# Reading a minibinder interface on adenosylcobinamide kinase

The starting design is a 93-residue helical minibinder against adenosylcobinamide kinase from Bacillales. Its first helix supplies most of the interface, with support from helices 2 and 4. All structures and binding outcomes here come from computation, not experiment.

Target: MANGQLIFVSGGVRSGKSAWAERRIRESAGSRKVYLASGQAHDPEMVKRINRHQEDRDGQGWVTIEQPLHLEKALPYIERGDAVLWDCATTWLANELYEGWENGAPCADQPGCMETKWAALQNTIQNLQSRTKLLVIVSNEVLDDFIRDETYQRWLGRIHCWIASQAGEAYEMENGMAQKRK

Starting binder: NPDVESDKNDLFDLIFILLYLAIKEYRKRASSEEAVKLILEMAAAAAKAVETGDEKYLNKILRLLAENGLAKRELVRRLRKVFEAVKEVKRSQ

Computed backbone of the complex, before any changes:
């Protein structure tokens, strides 16, 4: 079976990464456009809004899926030949790594927990590649002077490295300009 | 601008992670219920800070940290730096 195209786009705040990714999706003529949003699992107001899918983006020809946790649960809503924008891998990490904090048992502190979530993400991305015509994955470049947590930074590096290894194209965004890295 | 919503999510992630790390210290000397209440209150203020760009929400976070002995100089500096980025994103709207 032929896999669809996977593009990885990373950049900092105000780098233009989201607009660039949306443009690449729009250029995939003939495909249904899907915005797959990780959203915010730890924002009490956003959690109340998670079940409000599709409303604004459907008016612009996009189907919106919000899946802050357990990304694989979005797979049944992805159709063959879709062009999917996943925004974003960094928010997925924040959501999953700290799931369970409210019970004093965040995944970050539980042996094997994050490894299981990581394996599930890898499987989900591979399934998305096999179903979609185009998958664009967006991620944030987190600077060391903001976050100095060893566990967070180790997982961020693993995820970015692996996604880049799976992608046919990878770009780094700075000031609205894309620099192709792969 | 499609980057505005994505940038807000990125900025909330940074604020939340900083607050979570501070609360991890607090959990060592507070009940689980107290720690959950504190981070929920600060996360709500962080969401409003990112949505509005209004400094009163940053000030609320800083007061909550100080009241609980968590306002370390470096944490405060990093939160202020993230909030400057929030104001920059709001100006693009």
């Amino acid at each position: 079976m032929a896999n669809g195209q996977l593009i990885f786009v990373s950049g900092g705040v105000r780098s233009g990464k989201s607009a660039w990714a949306e443009r690449r999706i729009r250029e995939s003529a003939g495909s249904r456009k899907v915005y797959l949003a990780s959203g915010q699992a730890h924002d009490p107001e956003m959690v109340k809004r998670i079940n409000r899918h599709q409303e604004d983006r459907d008016g612009q020809g996009w189907v919106t899926i919000e899946q802050p946790l357990h990304l694989e649960k979005a797979l049944p809503y992805i159709e063959r030949g879709d062009a999917v924008l996943w925004d974003c891998a960094t928010t997925w990490l924040a959501n999953e790594l700290y799931e369970g904090w409210e019970n004093g048992a965040p995944c970050a502190d539980q042996p094997g927990c994050m490894e299981t979530k990581w394996a599930a993400l890898q499987n989900t991305i591979q399934n998305l590649q096999s179903r979609t015509k185009l998958l664009v994955i967006v991620s944030n470049e987190v600077l060391d002077d903001f976050i100095r947590d060893e566990t967070y930074q180790r997982w961020l590096g693993r995820i970015h490295c692996w996604i880049a290894s799976q992608a046919g194209e990878a770009y780094e965004m700075e000031n609205g300009m894309a620099q192709k890295r792969k | 601008n499609p980057d505005v919503e994505s940038d807000k999510n990125d900025l909330f992630d940074l604020i939340f992670i900083l607050l979570y790390l501070a609360i991890k210290e607090y959990r060592k000397r507070a009940s689980s219920e107290e720690a959950v209440k504190l981070i929920l209150e600060m996360a709500a203020a962080a969401a409003k800070a990112v949505e509005t760009g209004d400094e009163k929400y940053l000030n609320k976070i800083l007061r909550l940290l100080a009241e609980n002995g968590l306002a370390k100089r470096e944490l405060v500096r990093r939160l202020r730096k993230v909030f400057e980025a929030v104001k920059e994103v709001k100006r693009s709207q």

Helix 1 begins beside target residues Val13 to Glu22, then runs past target Gln40, Ile147 and Tyr98. Helix 2 rests against target Trp101, while helix 4 meets target Asp145, Phe146 and Arg14. Each mutant is made from and compared with the baseline, the best design so far.

## Mutant 1

Problem: Binder Ser6 hydrogen-bonds to target Asp87. What does Ser6His do?

Solution: The mutant is predicted to bind more weakly. Histidine keeps that bond and adds one to target Ser18, but binder Asn9 and Phe16 each lose a contact. The larger ring may shift the helix.

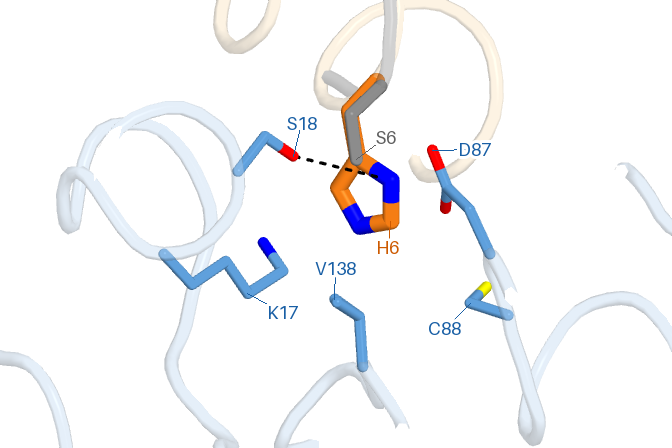
Ser6His is shown with the old side chain gray, the new one orange, and target residues including Lys17, Ser18 and Asp87 blue. Here and below, any dashes link polar atoms that lie close in one sampled model; the text counts only contacts that most of the models share.

## Mutant 2

Problem: Binder Phe16 lies against target His42, Tyr98 and Trp101. How does Phe16Asp fare?

Solution: Weaker binding is predicted. Aspartate hydrogen-bonds to His42 but leaves the other two rings, suggesting that a polar bond cannot replace aromatic packing here.

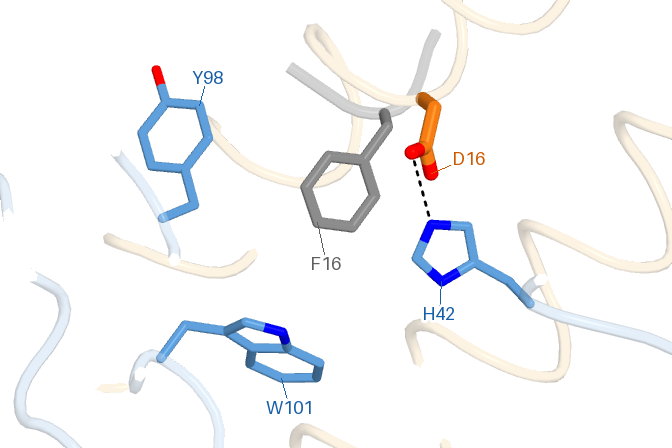
Phe16Asp appears with target His42, Tyr98 and Trp101.

## Mutant 3

Problem: Binder Ala47, on helix 2, only grazes target Asp43. What follows from Ala47Arg?

Solution: This design is predicted to bind more tightly and becomes the baseline. Arginine forms a salt bridge with Asp43 and touches target Glu45. Reaching these acids probably outweighs repulsion from nearby target Arg49.

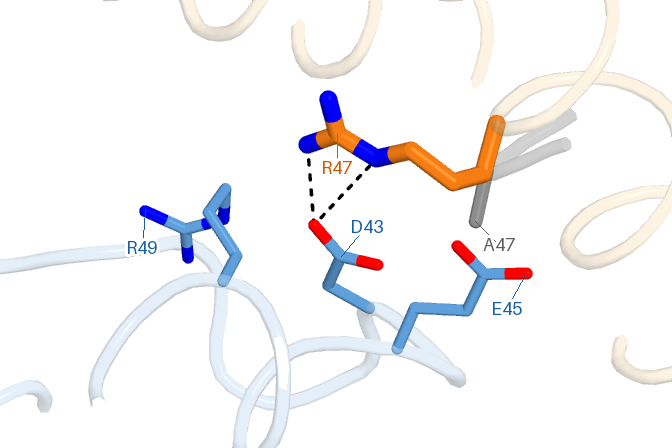
Ala47Arg is drawn with target Asp43, Glu45 and Arg49.

## Mutant 4

Problem: Binder Arg47 now pairs with target Asp43. What happens with Arg47Glu?

Solution: Predicted binding is far weaker. Glutamate finds no stable partner, probably because target Asp43 and Glu45 repel it.

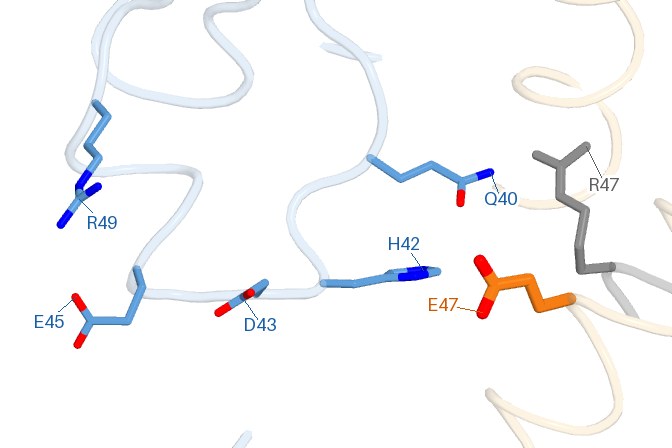
Arg47Glu is shown near target Asp43, Glu45 and Arg49.

## Mutant 5

Problem: Binder Leu21 touches target Asp149. How does Leu21Phe compare?

Solution: It is predicted to bind more weakly. The ring also reaches target Tyr98 and Ile147, but binder Asp13 loses its hydrogen bond to target Gln40. Extra bulk may disturb how helix 1 sits.

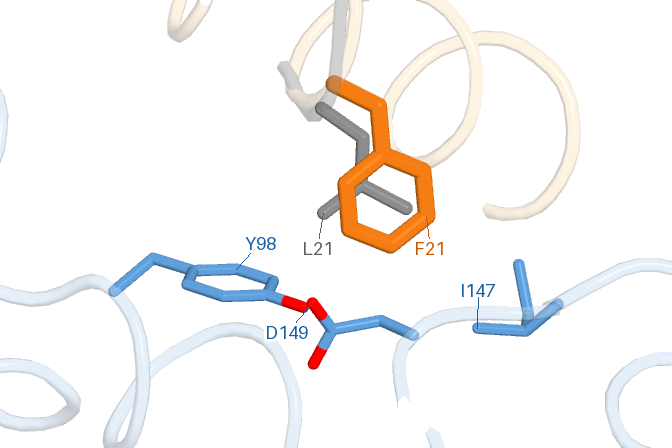
Leu21Phe appears with target Tyr98, Ile147 and Asp149.

## Mutant 6

Problem: Binder Ala43, on helix 2, brushes target His42 and Pro44. What does Ala43Glu do?

Solution: The mutant is predicted to bind far more weakly. Glutamate scarcely reaches His42, and binder Phe12 and Asp13 lose contacts with target Gln40. A negative charge may be unwelcome beside the target loop carrying Asp43.

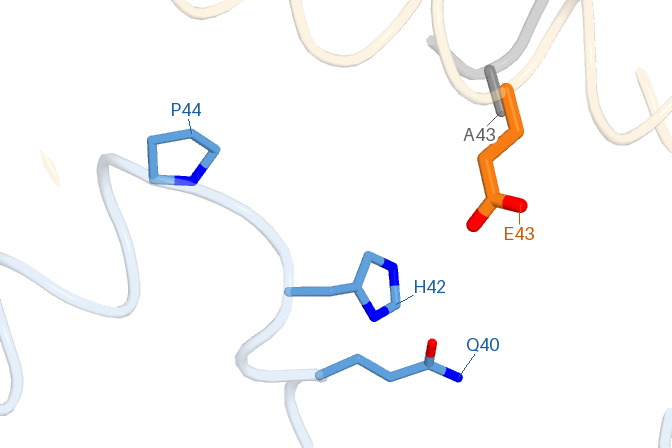
Ala43Glu is drawn with target Gln40, His42 and Pro44.

## Mutant 7

Problem: Binder Asp13 hydrogen-bonds to target Gln40 and Thr91, while binder Phe16 touches target Gln40 and His42. How do Asp13His and Phe16Gln fare together?

Solution: Much weaker binding is predicted. Histidine touches Thr91 without either hydrogen bond, and glutamine only skims His42. Both losses could matter, and their shares cannot be separated.

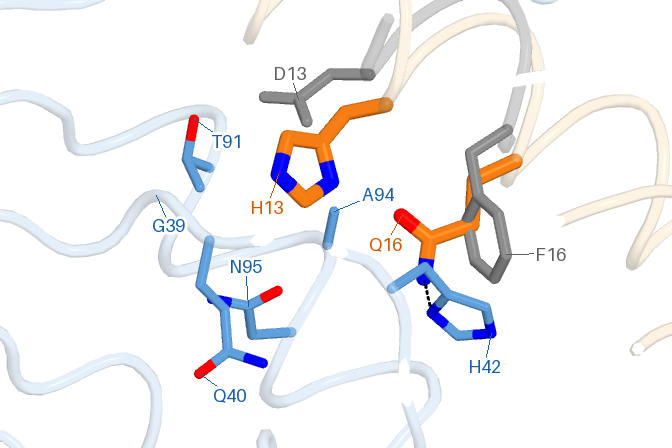
Asp13His and Phe16Gln appear with target Gln40, His42 and Thr91.

## Mutant 8

Problem: Binder Tyr20 rests against target Tyr98 and Trp101. What comes of Tyr20Arg?

Solution: This version is predicted to bind far more weakly. Arginine keeps Tyr98 and hydrogen-bonds to the backbone of target Ala94, but loses Trp101. This aromatic patch probably suits a ring better than a flexible, charged chain.

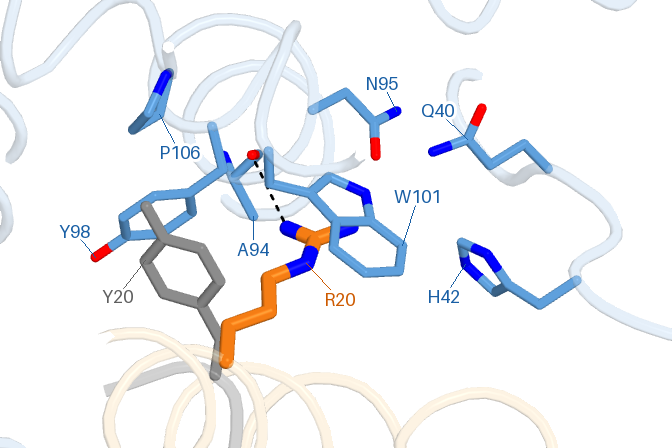
Tyr20Arg is shown with target Ala94, Tyr98 and Trp101.

## Mutant 9

Problem: Binder Pro2 touches target Ala19 and Glu22, and binder Glu88, on helix 4, forms a salt bridge with target Arg14. What do Pro2Asp and Glu88Asn do?

Solution: Together they make predicted binding far weaker. Aspartate puts a negative charge beside Glu22, while neutral asparagine gives up the bridge. Either or both could be responsible.

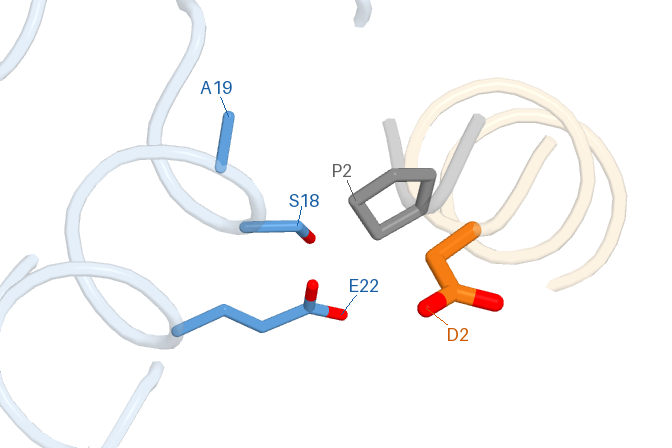
Pro2Asp is drawn with target Ser18, Ala19 and Glu22.

## Mutant 10

Problem: In the baseline, binder Asn9 hydrogen-bonds to target Arg49. How does Asn9Tyr compare?

Solution: The prediction is weaker binding. Tyrosine lies against target Ile50 instead, which may not repay the lost hydrogen bond.

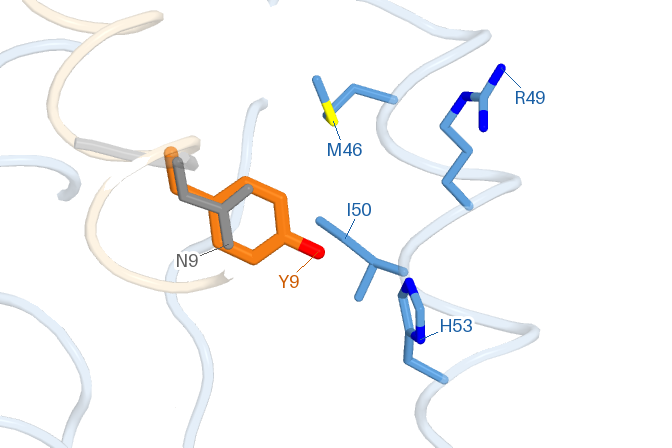
Asn9Tyr appears with target Arg49, Ile50 and His53.

## Mutant 11

Problem: Binder Phe16 contacts target Gln40 and His42. What happens with Phe16Thr?

Solution: The design is predicted to bind more weakly. Threonine makes no lasting contact with the target. Like aspartate earlier, it is probably too small to replace the ring.

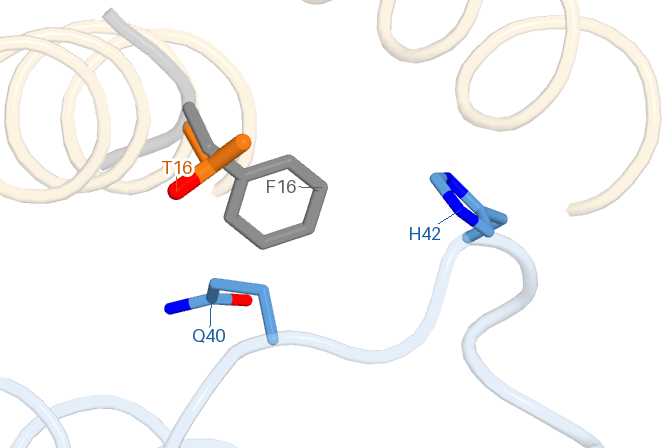
Phe16Thr is shown with target Gln40 and His42.

## Mutant 12

Problem: Binder Arg47 bridges to target Asp43 and touches target Glu45. What follows from Arg47Thr?

Solution: Binding is predicted to be much weaker. Threonine touches target Met46 but neither acid, supporting the idea that this position needs reach and positive charge.

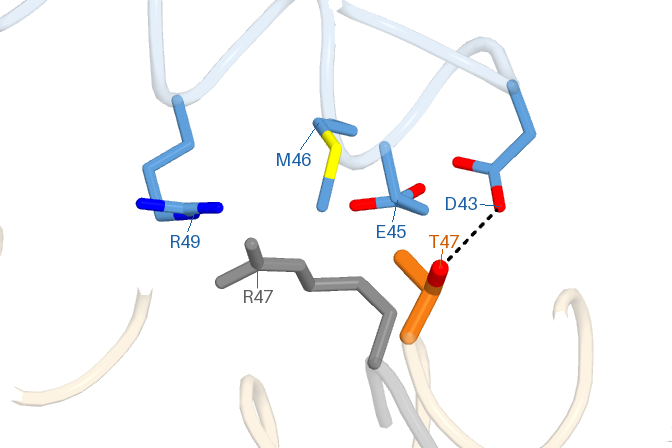
Arg47Thr is drawn with target Asp43, Glu45 and Met46.

## Mutant 13

Problem: Binder Asp10 forms a salt bridge with target Lys17 and touches target Asn140. How does Asp10Phe fare?

Solution: The mutant is predicted to bind more tightly, so Phe10 joins Arg47 in the baseline. The ring settles against target Val13, Thr90, Asn140 and Val142, while binder Asp7 takes over the bridge to Lys17. Covering this partly nonpolar surface likely explains the gain.

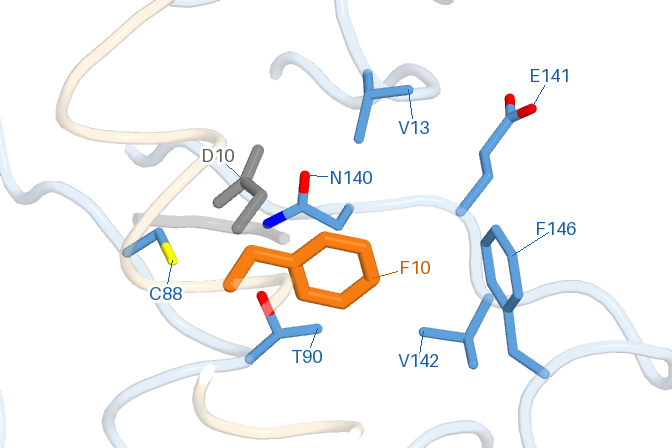
Asp10Phe appears with target Val13, Thr90, Asn140 and Val142.

## Mutant 14

Problem: Binder Asp7 contacts target Val13, Lys17 and the Arg14 backbone, while binder Arg47 pairs with target Asp43. What do Asp7Leu and Arg47Lys do?

Solution: Far weaker binding is predicted. Lysine preserves the Asp43 bridge, whereas leucine keeps only Val13, losing a salt bridge and a hydrogen bond. Asp7Leu is the likelier cause, although neither edit is tested alone.

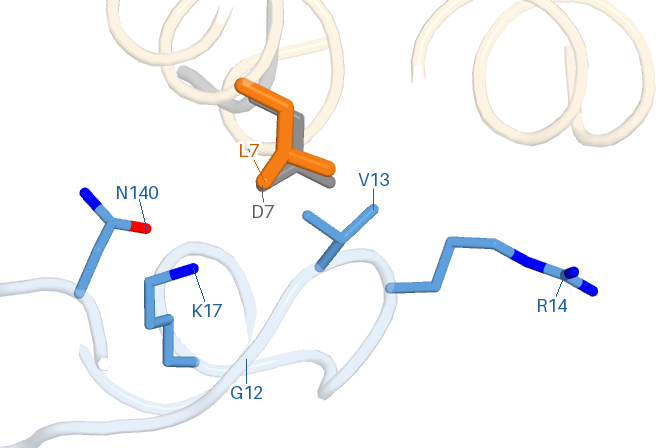
Asp7Leu is shown with target Val13, Arg14 and Lys17.

## Mutant 15

Problem: Binder Ile39 touches target Trp101, and binder Ala43 now has no consistent partner. How do Ile39Met and Ala43Leu compare with the baseline?

Solution: This design is predicted to bind more tightly, and both edits carry forward. Methionine stays against Trp101, leucine lightly brushes target His42 and Trp101, and binder Arg27 gains hydrogen bonds to the backbone of target Trp101 and Glu102. A better fit around Trp101 is plausible, but neither edit can be credited separately.

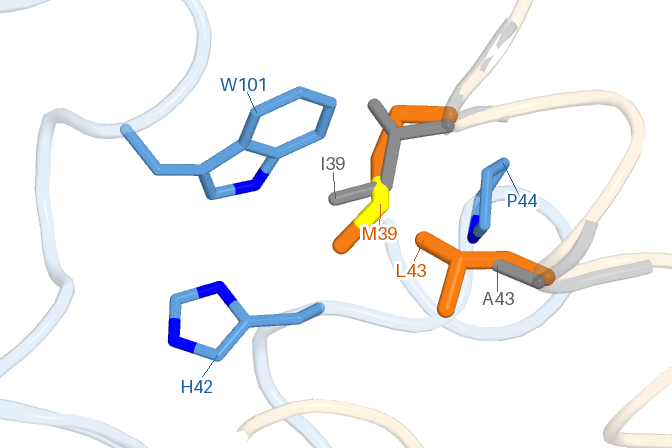
Ile39Met and Ala43Leu appear with target His42, Pro44 and Trp101.

## Mutant 16

Problem: Binder Asp3 hydrogen-bonds to the backbone of target Lys17, Ser18 and Ala19. What does Asp3Glu do?

Solution: Predicted binding is about the same, so the baseline keeps Asp3. Glutamate retains those bonds and adds one to target Gly16. Either acid seems able to meet this run of backbone amides.

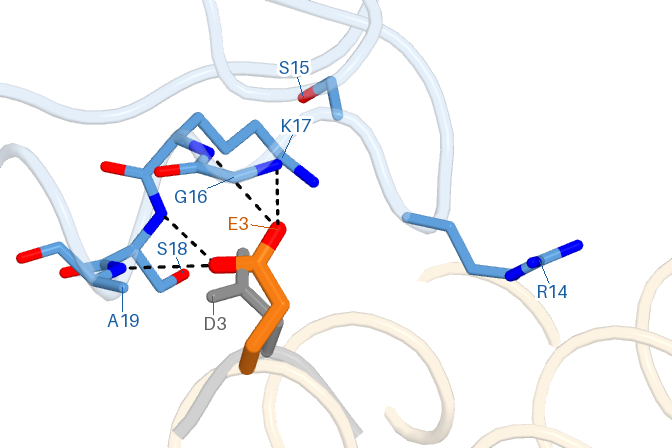
Asp3Glu is drawn with target Gly16, Lys17, Ser18 and Ala19.

## The resulting design

Mutant 15 is the best overall. With Asp10Phe, Ile39Met, Ala43Leu and Ala47Arg, it is predicted to bind far more tightly than the start, and its interface is modelled with confidence.

Final binder: NPDVESDKNFLFDLIFILLYLAIKEYRKRASSEEAVKLMLEMLAAARKAVETGDEKYLNKILRLLAENGLAKRELVRRLRKVFEAVKEVKRSQ

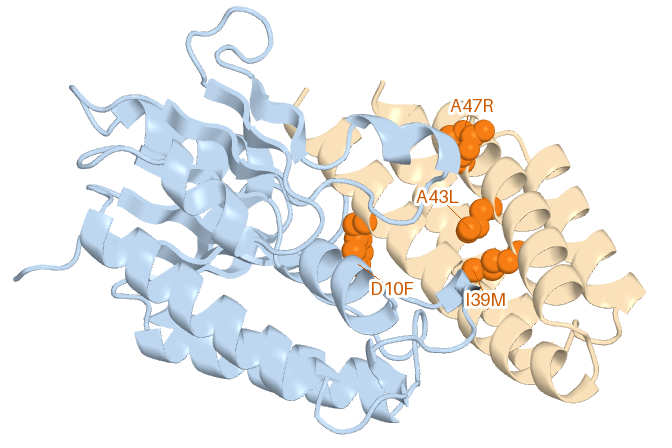
The final complex shows the target in pale blue and the binder in pale orange, with side chains changed from the start as orange spheres.

## What this target wants

Along binder helix 1, the predictions favor aromatic rings at position 10, facing target Val13 and Val142, and at 16 and 20, facing target Tyr98 and Trp101. Either acid serves at binder position 3. Binder Asp7 and Asp13 also appear worth keeping for their polar bonds, as do Pro2 and Glu88 at the edges, though that evidence comes from paired edits.

On helix 2, the predictions favor arginine at 47, reaching target Asp43 and Glu45, and the nonpolar pair Met39 and Leu43. They disfavor glutamate at binder positions 43 and 47, short side chains at 47, and polar replacements for the rings at 16 and 20. Larger rings at binder positions 6, 9 and 21 are also predicted to weaken binding, even though they make new contacts.